A nanobody against flavin reductase, candidate by candidate

The target was flavin reductase from Eubacteriales, with this sequence: MAEFKNAEEMLKNYTTHGCFVVAGERPNVMTASWGFFGEMWGKKVVVVPVRDSRFTKGIIDEKQEFTLCVPFGDKYKKELLYCGTKSGRDCDKVKDLSLKITPAKKVNTYVIDGCGAYYECKVLQVMNFSGQEISPFVKKAYGEKPDYHNFYFAEIVEEY

The starting nanobody, numbered sequentially along its chain, was: QVQLQESGGGLVQAGGSLRLSCAASRSIRNVLGNNWYRQPPGMQRELVATIIKDVFTLYADSVKGRFTISRDRARNTVYLQMNSLKPEDTGVYYCNAVSRANPFSREEDYWGQGTQVTVSS

Backbone model:
């Protein structure tokens, strides 16, 4: 069974400032404030929810690869806020924030320098609420104009 | 239903100052961010300044050090202080607010109709 390095810090970020999700060649950067990780299908898997409206969704659907970059503590707190609020459709977040990036080792995109942990991911499966009966709890959480998430189950192919 | 109204535009000499205001007709719930854009003559609209949750500001390189975005929550108004104006700052300035009814709702954009800023040399 594979061991997750920095699992506690990943969980902290999901409840605080989030993590960077990096995809594509420019690259595009968004913030994910939710996630799951574990073992599934005999593989080390992360599940990253991405809102239907996010520019990043189209990029991951096409490329089937992304990285998760986990800042520790308050590192990049303001940058995570910006990346969680602005759409890559309308701006270049790497340029806007002067982020330093390095090519990923196993996937065709980048990582953001200065994070404490990195996960390079290849998509295995996407799941969403389409065609599903949605529980009262989930309906209430999303409200009248819901921006439902798509759940990307991805194998971690490199971790450092 | 919510209307944004810009004011404070006009004609000014190079080196001068203007203060733009963006007033909302009523309070917008759960504002995520406020932006100023401009559209120079014959050019595409570009982001000038952003303020997010009163803790983060970002400026276009061309205006850094000269422009300041601020928000007065009590008056439902966002300001753009523009100092040391240059002819290239000429354009129509638009304010924008982005909100979300709850954390998982789709975003809603609110736009003003624009105010003209003309900087003569």
């Amino acid at each position: 069974m594979a061991e997750f390095k920095n699992a506690e810090e990943m969980l902290k970020n999901y409840t605080t400032h989030g993590c960077f999700v990096v995809a594509g060649e420019r690259p595009n950067v968004m913030t994910a404030s939710w996630g799951f990780f574990g073992e599934m299908w005999g593989k080390k898997v992360v599940v990253v929810p991405v809102r239907d409206s996010r520019f990043t969704k189209g990029i991951i659907d096409e490329k089937q690869e992304f990285t998760l970059c986990v800042p520790f503590g308050d590192k990049y707190k303001k940058e995570l806020l910006y990346c969680g609020t602005k759409s890559g459709r309308d701006c270049d977040k790497v340029k806007d924030l002067s982020l330093k990036i390095t090519p990923a080792k196993k996937v065709n995109t980048y990582v953001i320098d200065g994070c404490g942990a990195y996960y390079e991911c290849k998509v295995l499966q996407v799941m969403n609420f389409s065609g599903q009966e949605i529980s009262p709890f989930v309906k209430k959480a999303y409200g009248e104009k819901p921006d439902y998430h798509n759940f990307y189950f991805a194998e971690i192919v490199e971790e450092y | 239903q919510v209307q944004l109204q810009e004011s404070g535009g006009g004609l000014v000499q190079a080196g001068g100052s203007l203060r733009l205001s963006c007033a909302a007709s009523r309070s917008i719930r759960n504002v995520l961010g406020n932006n100023w854009y401009r559209q120079p003559p014959g050019m595409q609209r570009e982001l000038v300044a952003t303020i997010i949750k009163d803790v983060f500001t970002l400026y276009a390189d061309s205006v850094k050090g000269r422009f300041t975005i601020s928000r007065d929550r009590a008056r439902n108004t966002v300001y753009l202080q523009m100092n040391s104006l240059k002819p290239e700052d000429t354009g129509v300035y638009y304010c924008n607010a982005v909100s979300r009814a709850n954390p998982f709702s789709r975003e809603e954009d609110y736009w003003g109709q624009g105010t003209q800023v003309t900087v003569s040399s």

The structures and the direction of every change in binding were computed predictions, and none was checked by experiment.

We begin with T50V+L58P+R106G. In the binder's CDR2, Thr50 lay against target Tyr82, and Leu58 against target Tyr82, Asp96 and Leu97. In CDR3, Arg106 formed salt bridges with target Asp52 and Asp147 and a backbone hydrogen bond with Lys145. This candidate was predicted to bind more weakly, and could not be placed reliably on the target. Glycine gives up the salt bridges and proline may distort the backbone, but either explanation is an inference.

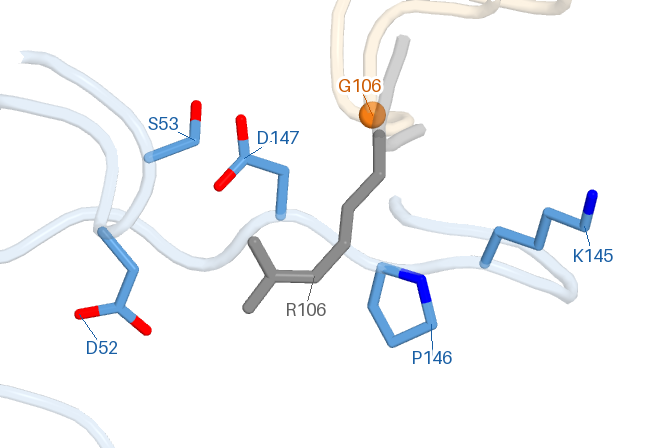
R106G is shown near target Asp52, Lys145 and Asp147, with the old side chain gray, the new one orange and target residues blue. The close-ups each come from a single predicted structure, whose polar contacts are dashed; the discussion ignores those that don't recur across predictions.

T50Q+V55D+L58H again changed the two binder residues on target Tyr82, along with Val55, which only grazed target Lys78 and Leu81. The prediction was for much weaker binding, with no trustworthy pose. Three more polar side chains may have suited this partly hydrophobic patch poorly.

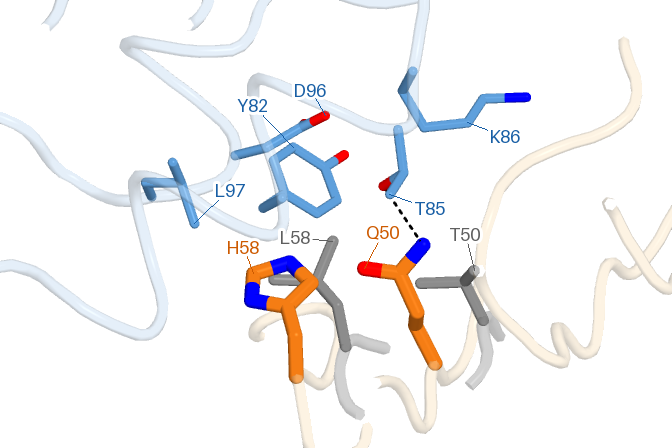
L58H and T50Q are shown with target Tyr82, Asp96 and Leu97.

Then came L58I+F104W+E108G. Besides Leu58, it replaced binder Phe104, nestled among target Trp34, Ala141, Tyr142 and His149, and binder Glu108, which paired with target Lys145. It was predicted to bind more weakly, and its placement was again uncertain. Tryptophan might be too large for that pocket, though the companion replacements could equally be responsible.

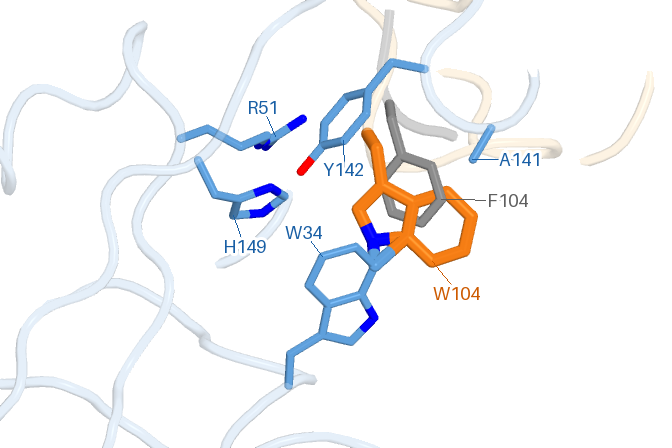
F104W is shown among target Trp34, Ala141, Tyr142 and His149.

In N35T+V55T+E108K, the binder's CDR1 residue Asn35, hydrogen-bonded to target Lys86, changed together with the peripheral Val55 and the salt-bridging Glu108. Predicted binding was about the same, so the start remained the working design. Thr35 kept the hydrogen bond, while Thr55 and Lys108 made no lasting contact. Since even a charge reversal was tolerated, the bridge to target Lys145 probably contributed little.

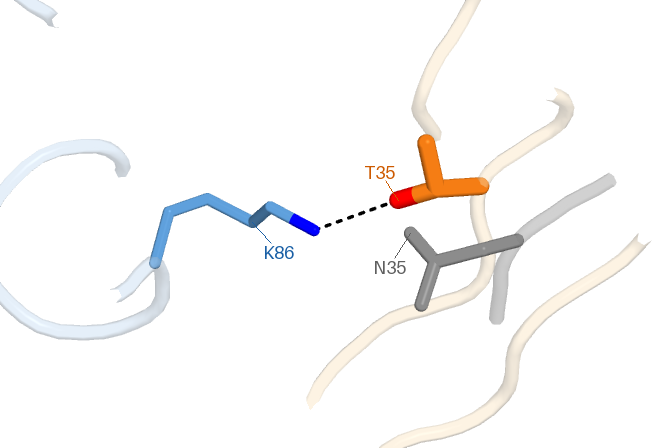
N35T is shown beside target Lys86.

G33M+I52M+L58M introduced three methionines. Binder Gly33, in CDR1, had no stable contact; Ile52, in CDR2, rested on target Leu81, Tyr82 and Thr85; and Leu58 sat by target Tyr82, Asp96 and Leu97. The candidate was predicted to bind more tightly and became the working design.

The pose shifted. Met33 now covered target Tyr82, Thr85 and Lys86, Met52 met Lys78, Leu81 and Tyr82, and Met58 met Lys78, Glu79, Tyr82 and Leu97. Binder Leu32 reached target Thr85, and framework Tyr37 and Leu47 engaged target Tyr82, although binder Asn35 lost its hydrogen bond. Flexible, nonpolar side chains plausibly molded around this helix, but the credit belongs to the three together.

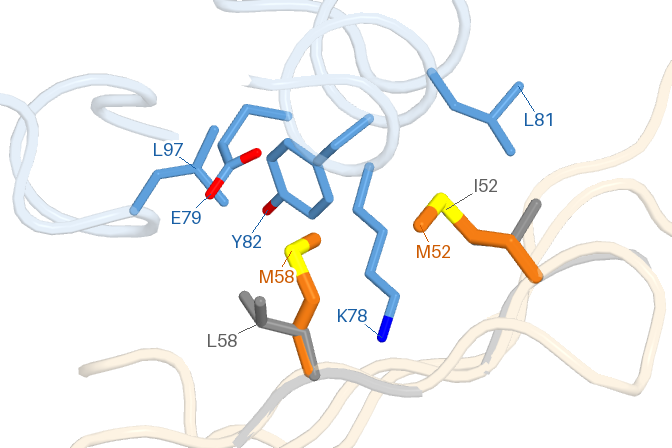
L58M and I52M are shown with target Lys78, Leu81, Tyr82 and Leu97, the old binder laid onto the new pose.

V98L+S105E+E107A fell entirely in CDR3. Binder Val98 touched target Thr85, Ser105 made a backbone hydrogen bond to target Arg51, and Glu107 paired with target Arg54. Binding was predicted to be much weaker. Leu98 kept its contact, Glu105 engaged target Gly143, Glu144 and Lys145 in place of Arg51, and Ala107 lost the salt bridge. Binder Met58 also left target Tyr82, so the cost may have extended beyond the altered loop.

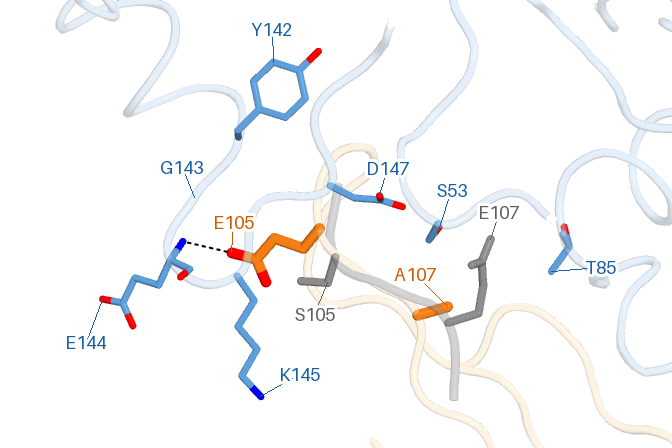
S105E and E107A are shown with target Ser53, Gly143, Glu144 and Lys145.

R100Y+S105T+R106L changed Ser105 and two binder arginines: Arg100 lay close to target Arg51, while Arg106 now rested on target Ser53, near Arg89. This candidate was also predicted to bind far more weakly. Tyr100 merely brushed target Gly84 and Thr85, Thr105 lost the bond to Arg51, and Leu106 lay against Ser53 and Asp147. Removing two like-charge pairings was evidently not enough, perhaps because a hydrogen bond disappeared and leucine was a poor neighbor for aspartate.

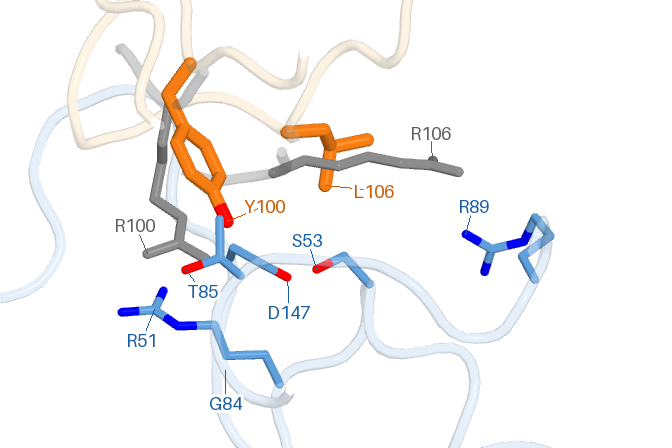
R106L and R100Y are shown with target Arg51, Ser53, Thr85 and Asp147.

Consider N96K+N102V+D109Y, also in CDR3. Binder Asn96 hydrogen-bonded to target Lys86, and Asp109 formed a salt bridge with that same lysine, near target Asp90. Binder Asn102 skimmed target Tyr142 and Glu144. The model predicted weaker binding. Val102 settled against Tyr142, but Lys96 and Tyr109 made no lasting contacts, and the pose moved, separating binder Met33 and Tyr37 from target Tyr82. Taking two partners from Lys86 and adding a positive charge nearby was a likely cause.

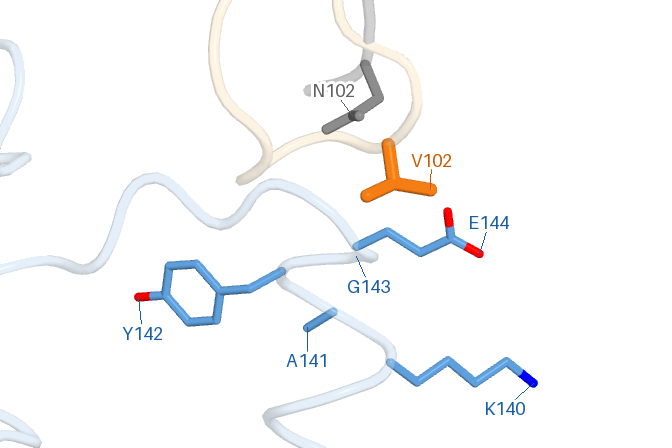
N102V is shown beside target Ala141, Tyr142 and Glu144.

T50G+S105R replaced binder Thr50, by now only lightly touching target Tyr82, and Ser105, with its backbone bond to target Arg51. The pair was predicted to bind more weakly. Arg105 kept that bond and added one to the backbone of target Tyr142, while Gly50 made no contact. However, binder Met52 lost target Tyr82 and binder Pro103 lost its backbone bond to Arg51, which may have outweighed the gain.

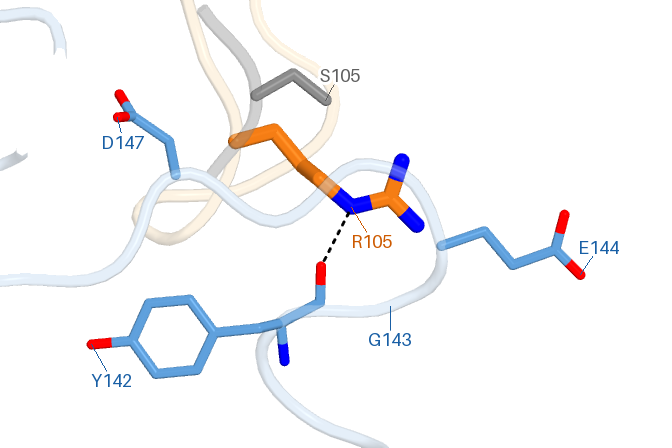
S105R is shown with target Tyr142, Gly143, Glu144 and Asp147.

With T57I+A101E+E107G, the binder positions were Thr57 in CDR2, whose backbone bonded to target Lys78, Ala101 in CDR3, which had no regular partner, and Glu107, paired with target Arg54. Predicted binding was tighter, and all three replacements entered the working design.

Ile57 kept the backbone bond, and neither Glu101 nor Gly107 held a contact. The gains lay elsewhere: binder Phe56 reached target Leu81, and binder Arg106 moved away from target Arg89, bonding to the backbone of Lys145 and pairing with Asp147. Glycine may have let the loop settle, though no replacement was tested alone. The Arg54 bridge, at least, appeared dispensable.

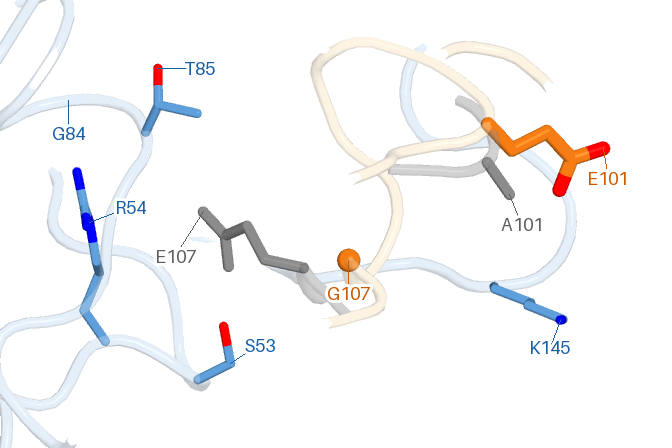
E107G and A101E are shown with target Ser53, Arg54, Thr85 and Lys145.

T50L+K53P+V98K altered three binder contacts along one helix: Thr50 with target Tyr82, Lys53 with Leu81, and Val98 with Thr85. The candidate was expected to bind much more weakly. Leu50 only grazed target Lys86, and Pro53 and Lys98 had no stable partners. Framework Tyr37 and Leu47 lost target Tyr82, and framework Arg45 lost its bond to the backbone of target Asp90, suggesting that this whole face fitted less well.

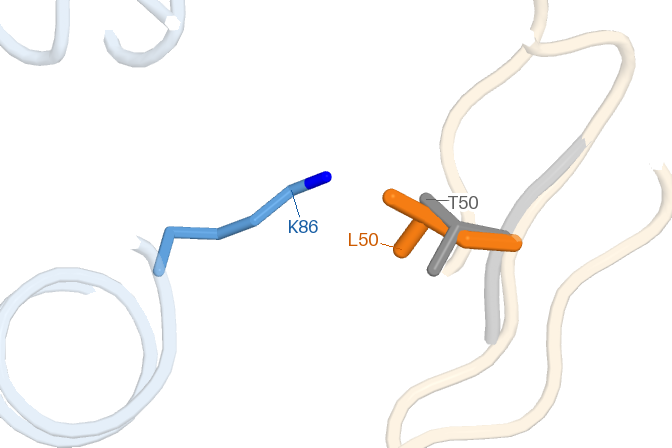
T50L is shown near target Lys86, the old binder laid onto the new pose.

N96P+E101Y+D109S changed both polar CDR3 partners of target Lys86, Asn96 and Asp109, plus the binder's noncontacting Glu101. Much weaker binding was predicted, and no dependable pose emerged. Losing both partners of the lysine again offered a plausible explanation, although proline might also have disturbed the base of the loop.

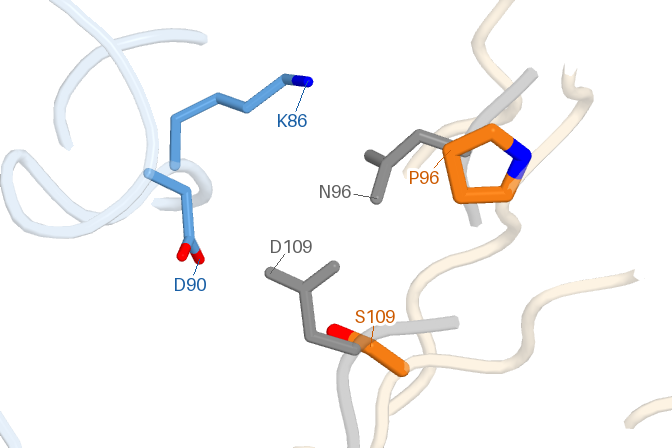
D109S and N96P are shown with target Lys86 and Asp90.

M33L+M52I+N102K replaced the binder's Met33, on target Tyr82, Thr85 and Lys86, its Met52, on Lys78, Leu81 and Tyr82, and its Asn102, at the edge of target Ala141, Tyr142 and Gly143. The prediction was for far weaker binding. Leu33 kept all three neighbors, but Ile52 retained only Leu81, and Lys102 found no partner. Binder Thr50 and Met58 lost target Tyr82, and Ile57 lost its bond to Lys78. Branched isoleucine may have lacked methionine's reach in this pose.

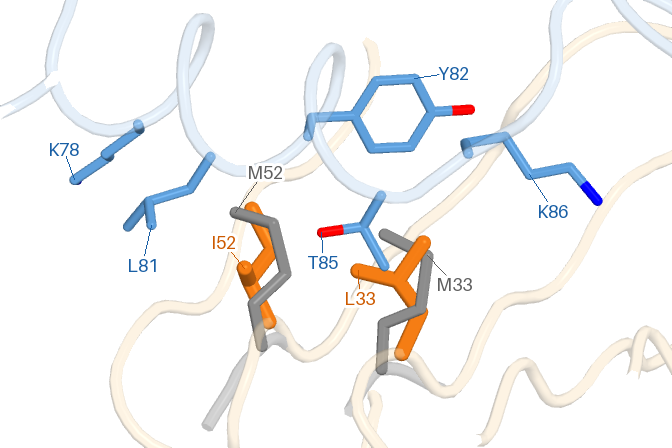
M33L and M52I are shown with target Lys78, Leu81, Tyr82, Thr85 and Lys86.

In L32V+M58E, binder Leu32 had rested on target Thr85, and Met58 on target Lys78, Tyr82 and Leu97. This pair was predicted to bind much more weakly. The shorter Val32 hardly reached Thr85, while Glu58 traded its packing for a salt bridge to Lys78. An exposed charge pair was probably poor compensation for nonpolar contact with Tyr82 and Leu97.

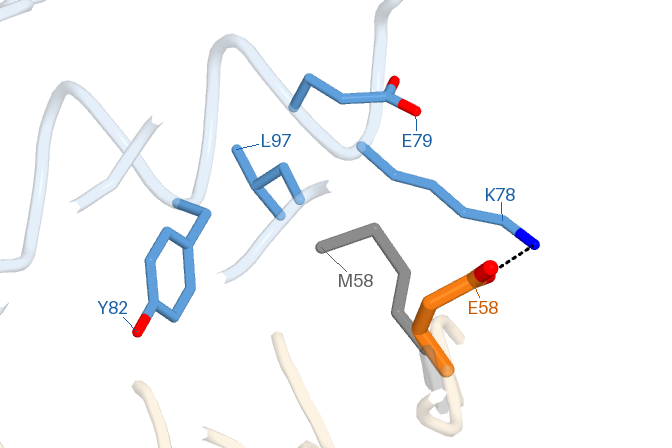
M58E is shown with target Lys78, Glu79, Tyr82 and Leu97.

K53F+N102A changed binder Lys53, against target Leu81, and the lightly engaged Asn102. Binding was computed to be much weaker. Phe53 still touched Leu81, and Ala102 still skimmed the same target loop. Binder Arg45 lost its bond to target Asp90, and Thr50 lost target Tyr82, but the contacts did not readily explain so large a drop.

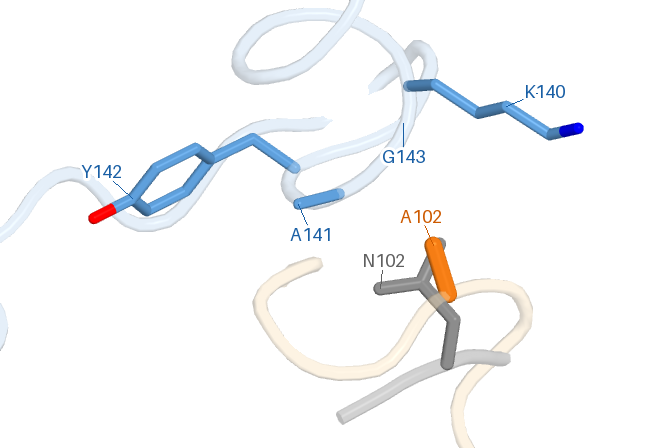
N102A is shown beside target Lys140, Ala141, Tyr142 and Gly143.

F56Y+N96D involved binder Phe56, lying across target Lys77, Lys78 and Leu81, and binder Asn96, hydrogen-bonded to target Lys86. The candidate was predicted to bind more tightly and became the working design. Tyr56 kept the same neighbors, and Asp96 turned the hydrogen bond into a salt bridge. That charge pairing was the likelier reason, consistent with the poorer candidates carrying lysine or proline there, though the tyrosine could have contributed.

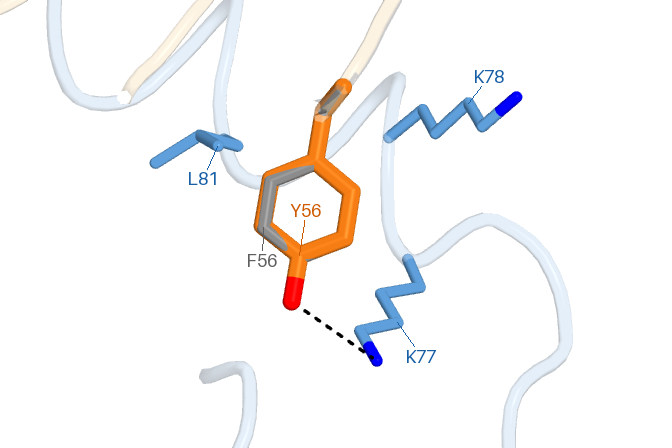
F56Y is shown against target Lys77, Lys78 and Leu81.

This was the best design overall, carrying G33M+I52M+F56Y+T57I+L58M+N96D+A101E+E107G. It had a confidently modelled interface and was predicted to bind much more tightly than the start. Its sequence was: QVQLQESGGGLVQAGGSLRLSCAASRSIRNVLMNNWYRQPPGMQRELVATIMKDVYIMYADSVKGRFTISRDRARNTVYLQMNSLKPEDTGVYYCDAVSRENPFSRGEDYWGQGTQVTVSS

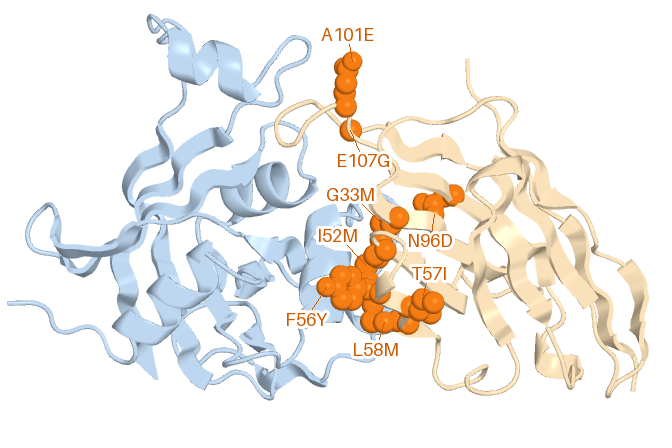
The whole final complex is shown with the target pale blue, the binder pale orange and side chains that differ from the start as orange spheres.

So what did this target want? The predictions favored broad nonpolar cover of target Lys78, Leu81, Tyr82, Thr85 and Leu97. That meant flexible methionines at binder positions 33, 52 and 58 and an aromatic ring at 56, supported by Leu32, Thr50, Val98 and framework Tyr37 and Leu47. They also favored acidic partners for target Lys86, at binder positions 96 and 109. At the other end of the site, they favored keeping binder Phe104 among target Trp34, Ala141, Tyr142 and His149, with backbone bonds from binder Pro103, Phe104 and Arg106 to target Arg51, Asp147 and Lys145.

Because replacements always came in groups, the warnings apply to combinations. The predictions went against candidates that put polar or charged residues at binder position 58, stripped target Lys86 of its partners, introduced prolines at contact positions, or replaced binder Thr50, Lys53, Asn102, Ser105 or Arg106. Peripheral salt bridges from binder positions 107 and 108 appeared expendable, and the predictions favored keeping the packing around target Tyr82 over gaining an isolated polar contact.